The binder covered a surface of a YdhG-like domain-containing protein where β-strands present aromatic and charged side chains, bordered by loops and the N-terminal segment. The binder was a 119-residue nanobody (VHH), and both chains were numbered sequentially rather than by an antibody scheme. All structures and binding outcomes were computed, not measured.

Target sequence: MSCKKVTTVDEYIKEAELLLRPLCERACDLLRSAAPGLREGIKWGAPNWSGNGNVCGLGAFSQHVDLFFFFGARLDDPRGLLEGTGKGMRHVKLFPGAEIDESGIRELTARAIALDAGSG

Starting binder sequence: EVQLVESGGGLVQPGGSLRLSCAASGFDFSDSFLSWVRQAPGKGLEWVATIYPFDDSTDYVDSVKGRFTISRDNAKKSLYLQMNSLRAEDTAVYYCAKDLFGVDSSYYRGQGTLVTVSS

Computed backbone of the complex, before any changes:
Amino acid sequence: MSCKKVTTVDEYIKEAELLLRPLCERACDLLRSAAPGLREGIKWGAPNWSGNGNVCGLGAFSQHVDLFFFFGARLDDPRGLLEGTGKGMRHVKLFPGAEIDESGIRELTARAIALDAGSG
Amino acid sequence: EVQLVESGGGLVQPGGSLRLSCAASGFDFSDSFLSWVRQAPGKGLEWVATIYPFDDSTDYVDSVKGRFTISRDNAKKSLYLQMNSLRAEDTAVYYCAKDLFGVDSSYYRGQGTLVTVSS
């Protein structure tokens, strides 16, 4: 019995837990609109947006959604949205029914895009 | 084929410690999201912790922050969960899992290892 592998972001969202799908759709729409010049796909089994390298992504867990930023430790985060303790990557954790700081996420995404462009 | 085999569970008193291990094969271990999930008697699956592939960033459910540590050894293809300051509510079957979504819904996880916290 094998698991079905998703190959597109839209497939990923359809496979997410039913209660999380609206949150996944909203998070995906937010990243798509904030990063229209980035290449969208699936890496590591999850939605990924890349330019010169990996910029951001989305991961649906059973009860929340993470927006992850590969350059997270290098991003100014005046609103305190980023979590995580790794060497570089950070994430924003989103919950069903909670308010989403969309403007803050757009600012993080824009800064992440700028860092990616400067590395190339 | 993907295989995940958990070990290290057992009976422990409140306040005690256990270290769970997960031996993995059949996939690109270092480039995978890896998680621990648990199922308490009569309950659904609960996500516990995740370690990210790129730089070993970690995330935990609030109830275990400061007590549990997820880690991995890419050379040994092994995932670990160090559990300290154990409480009765930590009693569960613990599973290691590959990938972010579907921890409840069918993506790869092992058969589990039982942790019982009881005086």

Initially, binder F33 in CDR1 and Y52, P53 and F54 in CDR2 covered a hydrophobic patch formed by target W44, F68, F70 and M89. Binder D55, S57 and T58 hydrogen-bonded to the target's T85–M89 loop, while CDR3 reached target F61 and C3. All substitutions below were made in the binder.

## Mutant 1: D55→W + Y108→S

The D55→W + Y108→S variant was predicted to bind the target worse than the starting design, which remained the running best. Binder D55 had hydrogen-bonded to the backbone of target G88 and M89, and Y108 in CDR3 had rested against target C3. The mutant could not be placed reliably. Tryptophan cannot accept hydrogen bonds as aspartate does, although either substitution may have been responsible.

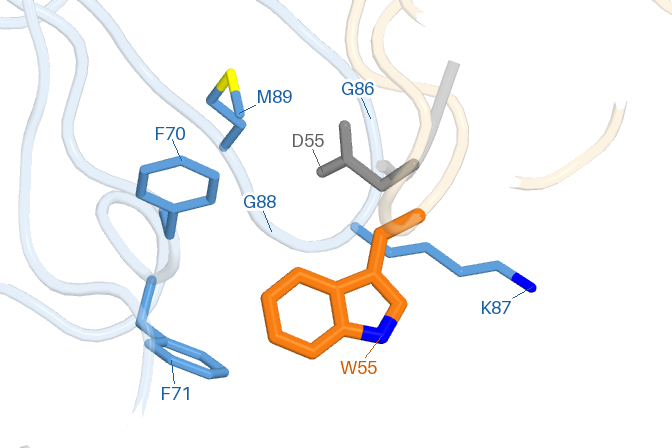
D55→W near target G88 and M89, with the old side chain gray, the new one orange and target residues blue. The close-ups each come from a single predicted structure, whose polar contacts are dashed; only those that persist from model to model count as bonds in the text.

## Mutant 2: F54→I + Y107→D

In the model, the F54→I + Y107→D mutant looked like a step backward. Binder F54 had contacted target W44, F68, F70 and M89, whereas isoleucine reached only W44. In CDR3, D107 settled against target C3 and K4, and nearby residues gained contacts. These gains apparently did not offset the thinner hydrophobic packing.

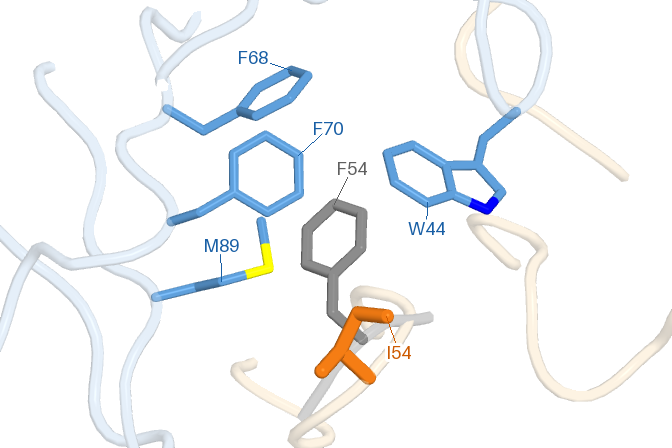
F54→I beside target W44, F68, F70 and M89.

## Mutant 3: F101→Y + S106→Y + Y108→N

With F101→Y + S106→Y + Y108→N, predicted affinity was retained, and the running best was unchanged. Within CDR3, Y101 gained packing against target V6 and Y12, Y106 found no steady partner, and N108 only grazed the target N-terminus where tyrosine had packed. Gain and loss may have cancelled.

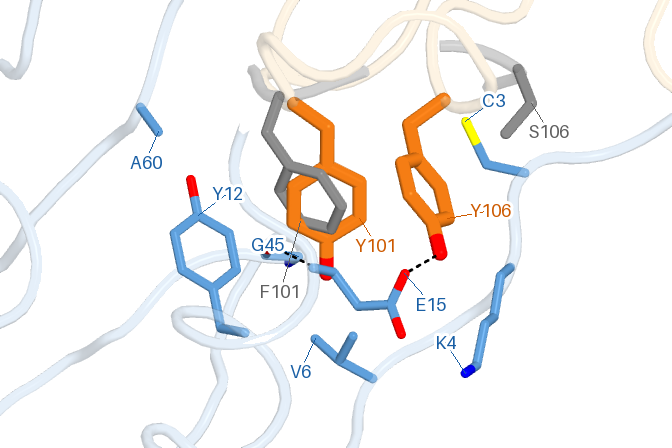
F101→Y + S106→Y near target C3, V6 and Y12.

## Mutant 4: F54→Y + D99→S

The F54→Y + D99→S variant was modelled as about as good a binder as the running best and was not adopted. Binder Y54 kept target F70 and M89 but lost W44 and F68, and S99 in CDR3 gave up a marginal contact with target W44. Partial coverage of the patch seemed tolerable in this combination.

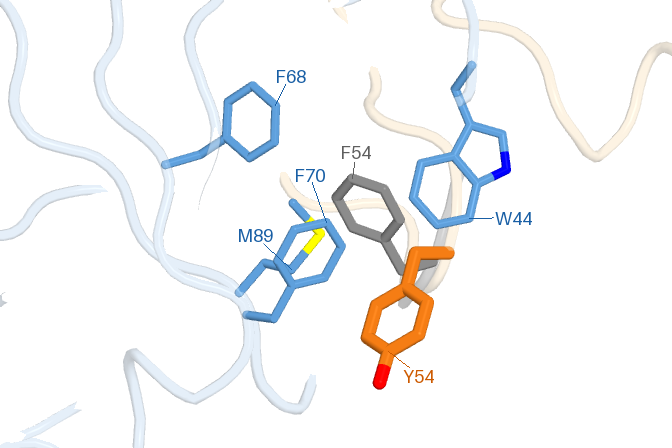
F54→Y beside target W44, F68, F70 and M89.

## Mutant 5: Y52→S + S105→Y + S106→F

Against the target, the Y52→S + S105→Y + S106→F form was predicted to perform worse than the running best. No dependable binding geometry emerged. Binder Y52 had combined a hydrogen bond to target D66 with packing against target F68 and M89, a dual role that serine is probably too short to fill. The two CDR3 serines had made little or no contact, though added bulk there may also have interfered.

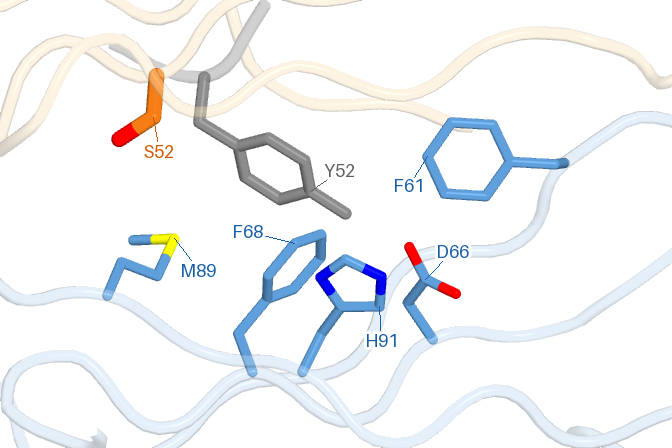
Y52→S near target D66, F68 and M89.

## Mutant 6: F33→I + F54→Q

The F33→I + F54→Q variant was expected to bind the target worse. Both binder phenylalanines had lain against target W44 and F68, and the mutant's position on the target was uncertain. Removing both rings, one for a polar amide, plausibly left this aromatic surface poorly matched.

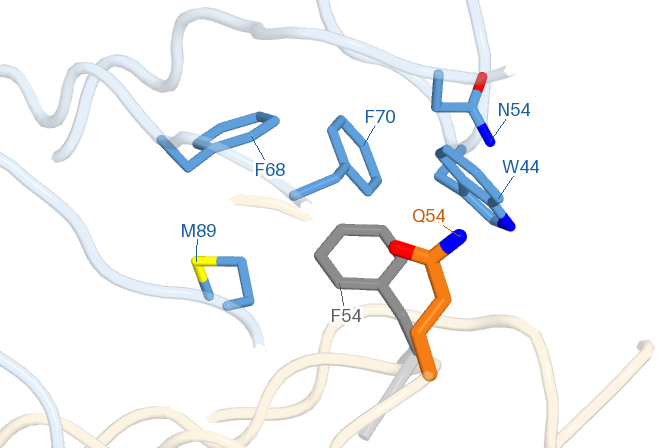
F54→Q, superimposed on the earlier design's pose, near target W44, F68, F70 and M89.

## Mutant 7: T50→Q + D99→N

The T50→Q + D99→N mutant looked like an improvement in predicted binding and became the running best. In CDR2, Q50 kept threonine's contact with target F61 and added hydrogen bonds to target H64 and D66, presumably through its longer reach. Binder N99 packed against target F61, and the pose shifted, bringing binder F33 onto target A46 and F61 while binder W47 left that phenylalanine. Binder D59 and K65 also moved away from like charges on the target. Neither substitution could be credited alone.

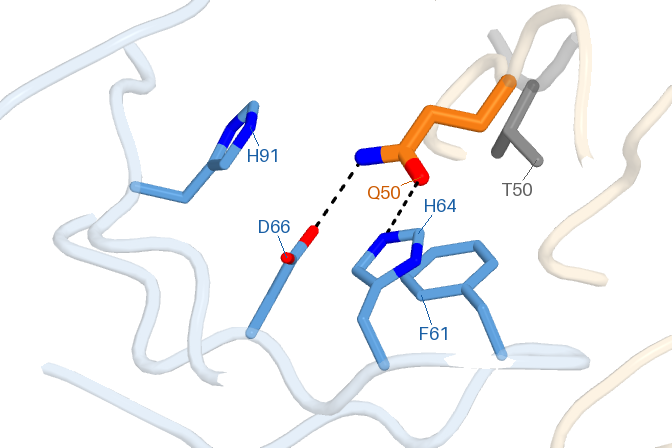
T50→Q beside target F61, H64, D66 and H91.

## Mutant 8: F54→Y + S57→I

With F54→Y + S57→I, predicted affinity diminished sharply versus the running best, and no trustworthy complex was obtained. Binder S57 had hydrogen-bonded to the backbone of target T85 and touched target M89. Because Y54 had been tolerated in mutant 4, exchanging this small hydroxyl side chain for a branched hydrocarbon was the likelier cause, although the backgrounds differed.

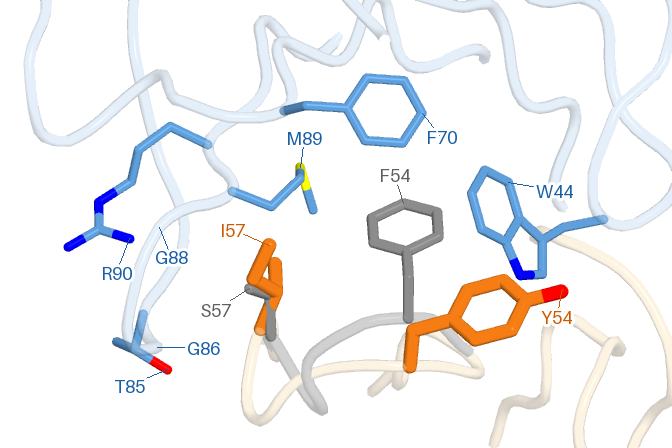
F54→Y + S57→I, superimposed on the earlier design's pose, near target W44, F70, T85 and M89.

## Mutant 9: L34→M + F54→I

The L34→M + F54→I variant was computed to be a better binder than the running best and replaced it. Binder I54 lost target F68 but, unlike in mutant 2, held target F70 and M89 as well as W44. Binder D55 and Y107 gained packing against target M89 and M1, respectively. Position 34 in CDR1 made no steady target contact before or after, so any effect was probably indirect. The fit of isoleucine appeared to depend on its surroundings.

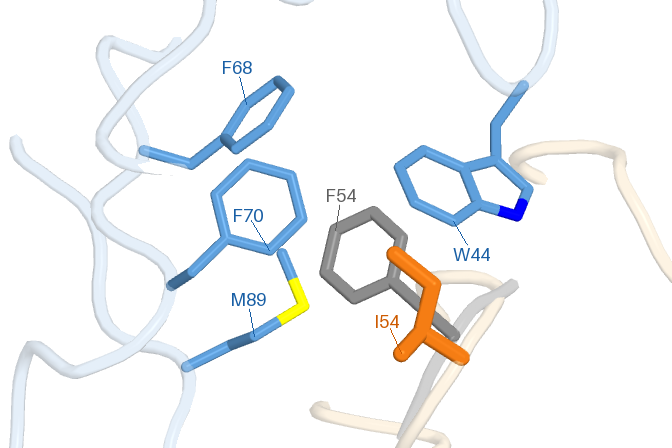
F54→I among target W44, F68, F70 and M89.

## Mutant 10: L100→V + D104→W

The L100→V + D104→W form performed worse than the running best in the predictions. In CDR3, the shorter V100 lost leucine's packing against target Y12 and E15, while W104 lay against target E17 and S62 and made a backbone hydrogen bond to the former. Binder Y107 left target M1, and binder K65 approached the like-charged target K93. These costs may have outweighed the tryptophan's contacts.

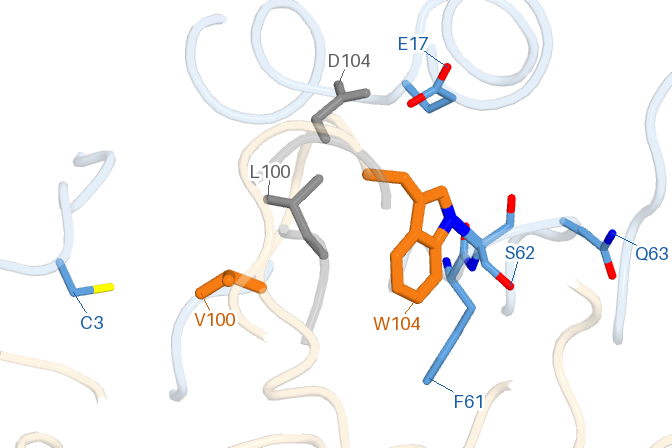
L100→V + D104→W near target C3, E17 and S62, with the old binder superimposed on the new pose.

## Mutant 11: I54→F + L100→G

The I54→F + L100→G variant was predicted to bind about equally and was not carried forward. Binder F54 regained target F68, whereas G100, lacking a side chain, lost target Y12 and E15. Either the changes offset each other or neither mattered much.

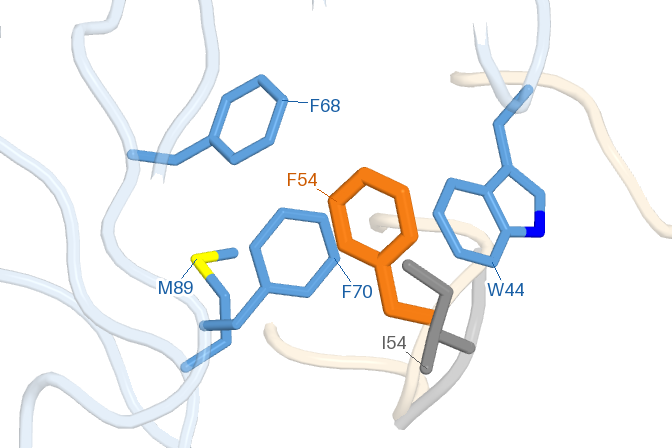
I54→F beside target W44, F68, F70 and M89.

## Mutant 12: D55→A + T58→I

As modelled, the D55→A + T58→I mutant looked like a large step backward. Binder A55 lost the hydrogen bonds to the backbone of target G88 and M89, and binder I58 lost those to target T85. The neighbouring binder S57 also lost its bonds to this loop. Exposed backbone generally needs polar partners, so the collapse of this network probably explained the decline.

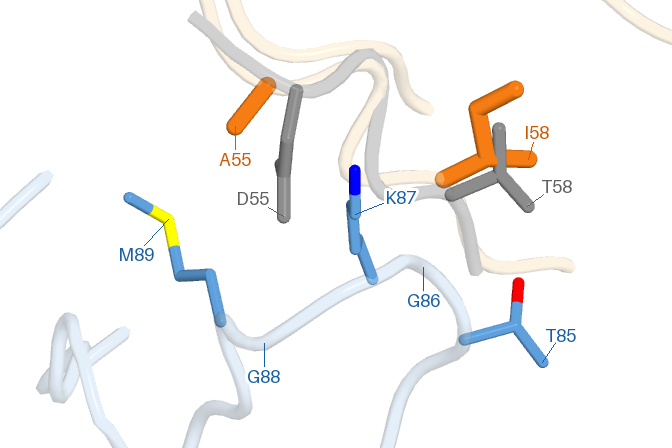
D55→A + T58→I along target residues T85 to M89.

## Mutant 13: D59→P + N99→Y

With D59→P + N99→Y, computed affinity fell far below that of the running best, and the binding mode was unresolved. In CDR2, D59 had formed a salt bridge with target K93 and a hydrogen bond with target H91. Proline offers neither and can distort a strand. Tyrosine at binder position 99, where asparagine had only brushed target Y12 and A60, may have added crowding.

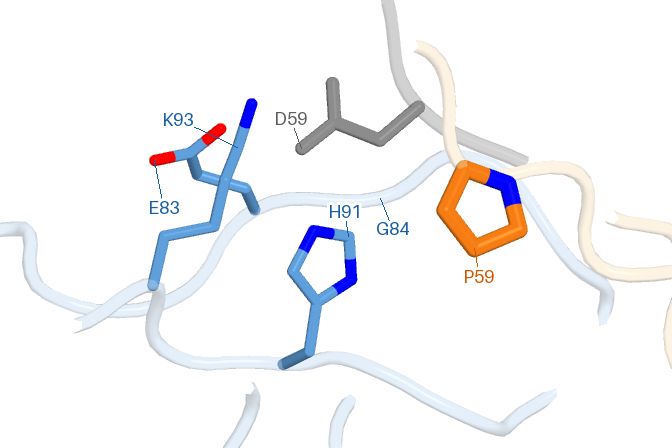
D59→P near target E83, H91 and K93.

## Mutant 14: N99→I + L100→G + D104→S

The N99→I + L100→G + D104→S variant was predicted to be roughly as good a binder as the running best, which stayed in place. Binder I99 packed against target F61, perhaps compensating for the loss of target Y12 and E15 at G100. Binder S104, like the aspartate, only skimmed target E17.

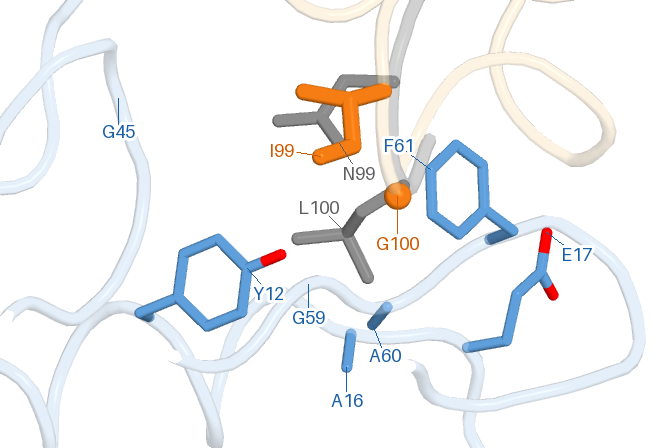
N99→I + L100→G near target Y12, A60 and F61.

## Mutant 15: I54→V + N99→T

The modelled I54→V + N99→T form performed on a par with the running best and was not kept. The smaller binder V54 held target W44 and M89 but lost F70, and binder T99 made only glancing contacts. CDR3 traded target Y12 for E17 and S62, which may have helped preserve the balance.

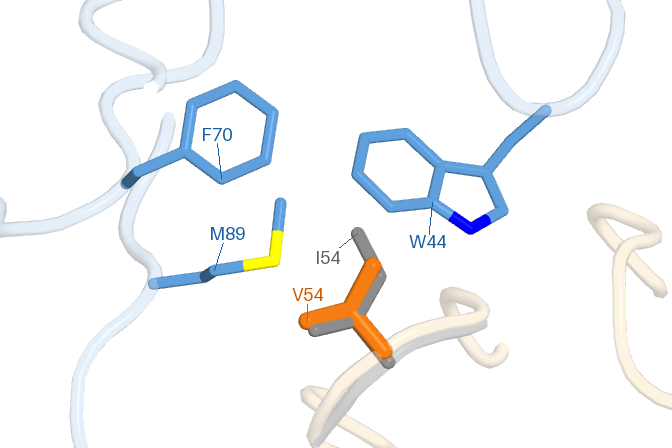
I54→V beside target W44, F70 and M89.

## Mutant 16: I54→W + D104→H

The I54→W + D104→H variant was expected to bind the target far worse. Binder W54 contacted target W44, F68, F70 and M89, and binder H104 remained marginal at target E17, so the direct contacts did not explain the drop. However, binder D55 and S57 each lost an interaction with target M89 and formed bonds elsewhere on that loop, suggesting that the bulky indole displaced CDR2.

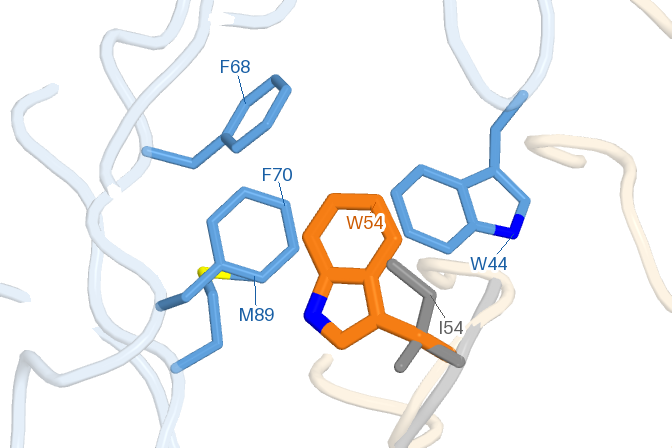
I54→W among target W44, F68, F70 and M89.

## Mutant 17: V103→S + Y107→I

In predicted binding, the V103→S + Y107→I mutant looked essentially unchanged, and the running best stood. Binder position 103 exchanged a faint contact with target E17 for one with E15, and binder I107 lost tyrosine's packing against target M1. These CDR3 side chains seemed to contribute little here.

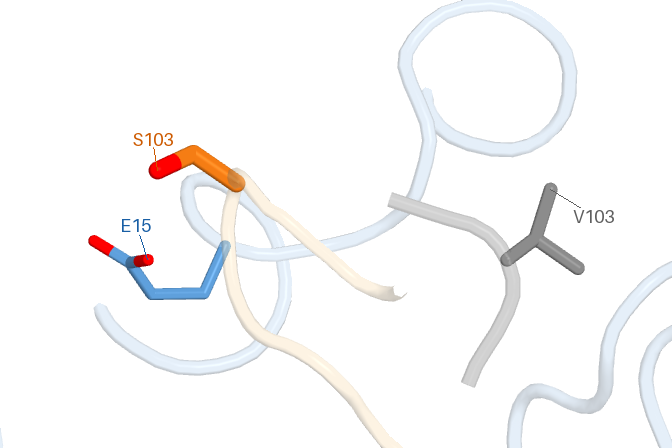
V103→S near target E15, with the old binder superimposed on the new pose.

## Mutant 18: L100→V + D104→W + Y107→D

The L100→V + D104→W + Y107→D variant was predicted to be a far better binder and became the running best. Binder V100 packed against target C3 instead of Y12 and E15, binder W104 only grazed target E17, and binder D107 kept the contact with target M1. Nearby, binder F101 gained target K4 and V6, and binder G102 formed a backbone-to-backbone hydrogen bond with target A60.

Only Y107→D distinguished this design from mutant 10, so it was decisive in this background, although it had also been part of the poorer mutant 2. The substitutions probably cooperated to reseat CDR3.

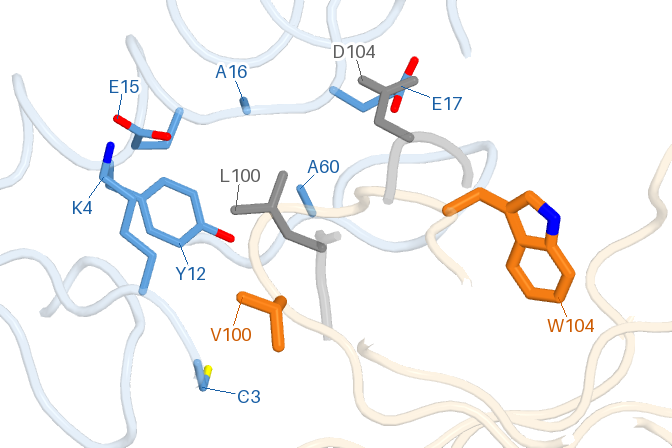
L100→V + D104→W near target C3, K4, Y12, E17 and A60.

## Mutant 19: Q50→T + I54→F

Against the target, the Q50→T + I54→F form was computed to perform far worse than the running best. Binder T50 kept target F61 but lost the hydrogen bonds to target H64 and D66. Binder D59 bonded to target H64 but again neared the like-charged target D66, and binder F54 regained target F68. Since I54→F had been tolerated in mutant 11, loss of the glutamine was the more likely cause.

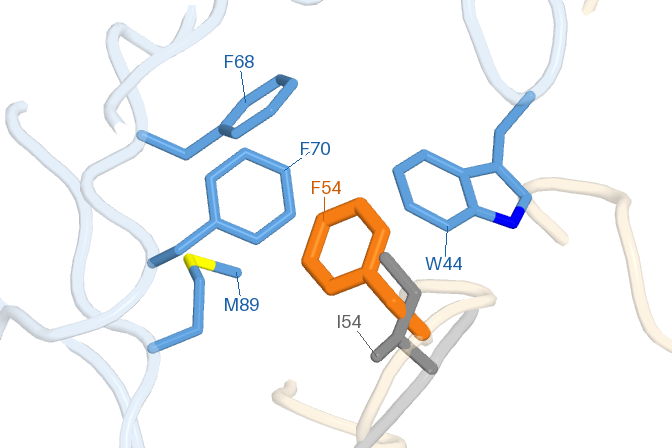
I54→F beside target W44, F68, F70 and M89.

## Final design

The best design overall was mutant 18, which carried L34→M + T50→Q + F54→I + D99→N + L100→V + D104→W + Y107→D. It was predicted to bind far better than the starting design, and its interface was modelled with confidence.

Final binder sequence: EVQLVESGGGLVQPGGSLRLSCAASGFDFSDSFMSWVRQAPGKGLEWVAQIYPIDDSTDYVDSVKGRFTISRDNAKKSLYLQMNSLRAEDTAVYYCAKNVFGVWSSDYRGQGTLVTVSS

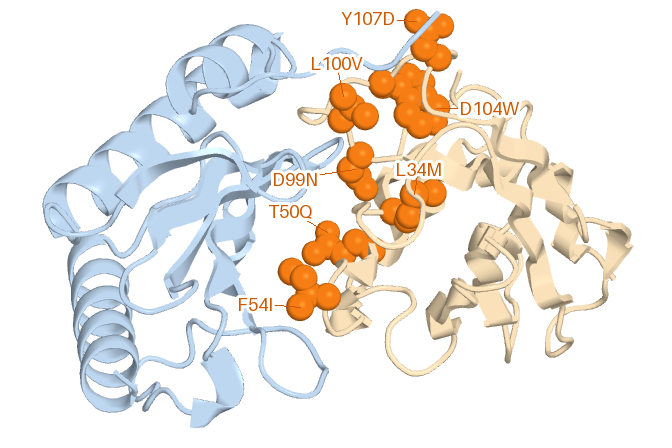
The final complex, with the target pale blue, the binder pale orange and side chains that differ from the start as orange spheres.

## What the predictions favored

The predictions favored a hydrophobic center flanked by well-placed polar groups. Aromatic binder F33 and Y52 covered target F61 and F68, with the tyrosine also bonding to target D66. Binder position 54, facing target W44, F70 and M89, suited a moderately sized hydrophobic residue: isoleucine in the final design, with phenylalanine or valine tolerated in some backgrounds.

The favored polar groups were a glutamine at binder position 50 to reach target H64 and D66, short hydrogen-bonding side chains at binder positions 55, 57 and 58 for the target's T85–M89 loop, and an aspartate at binder position 59 for target H91 and K93. CDR3 was more permissive but depended on context. It fared best with V100, W104 and D107 together, when binder F101 lay against the target's N-terminal region and binder G102 paired with the backbone of target A60.

Because substitutions were always combined, individual liabilities remained inferences. The predictions argued against removing the rings at binder positions 33 and 52, shortening Q50, placing tryptophan or glutamine at 54, and especially putting nonpolar residues at 55, 57, 58 or 59.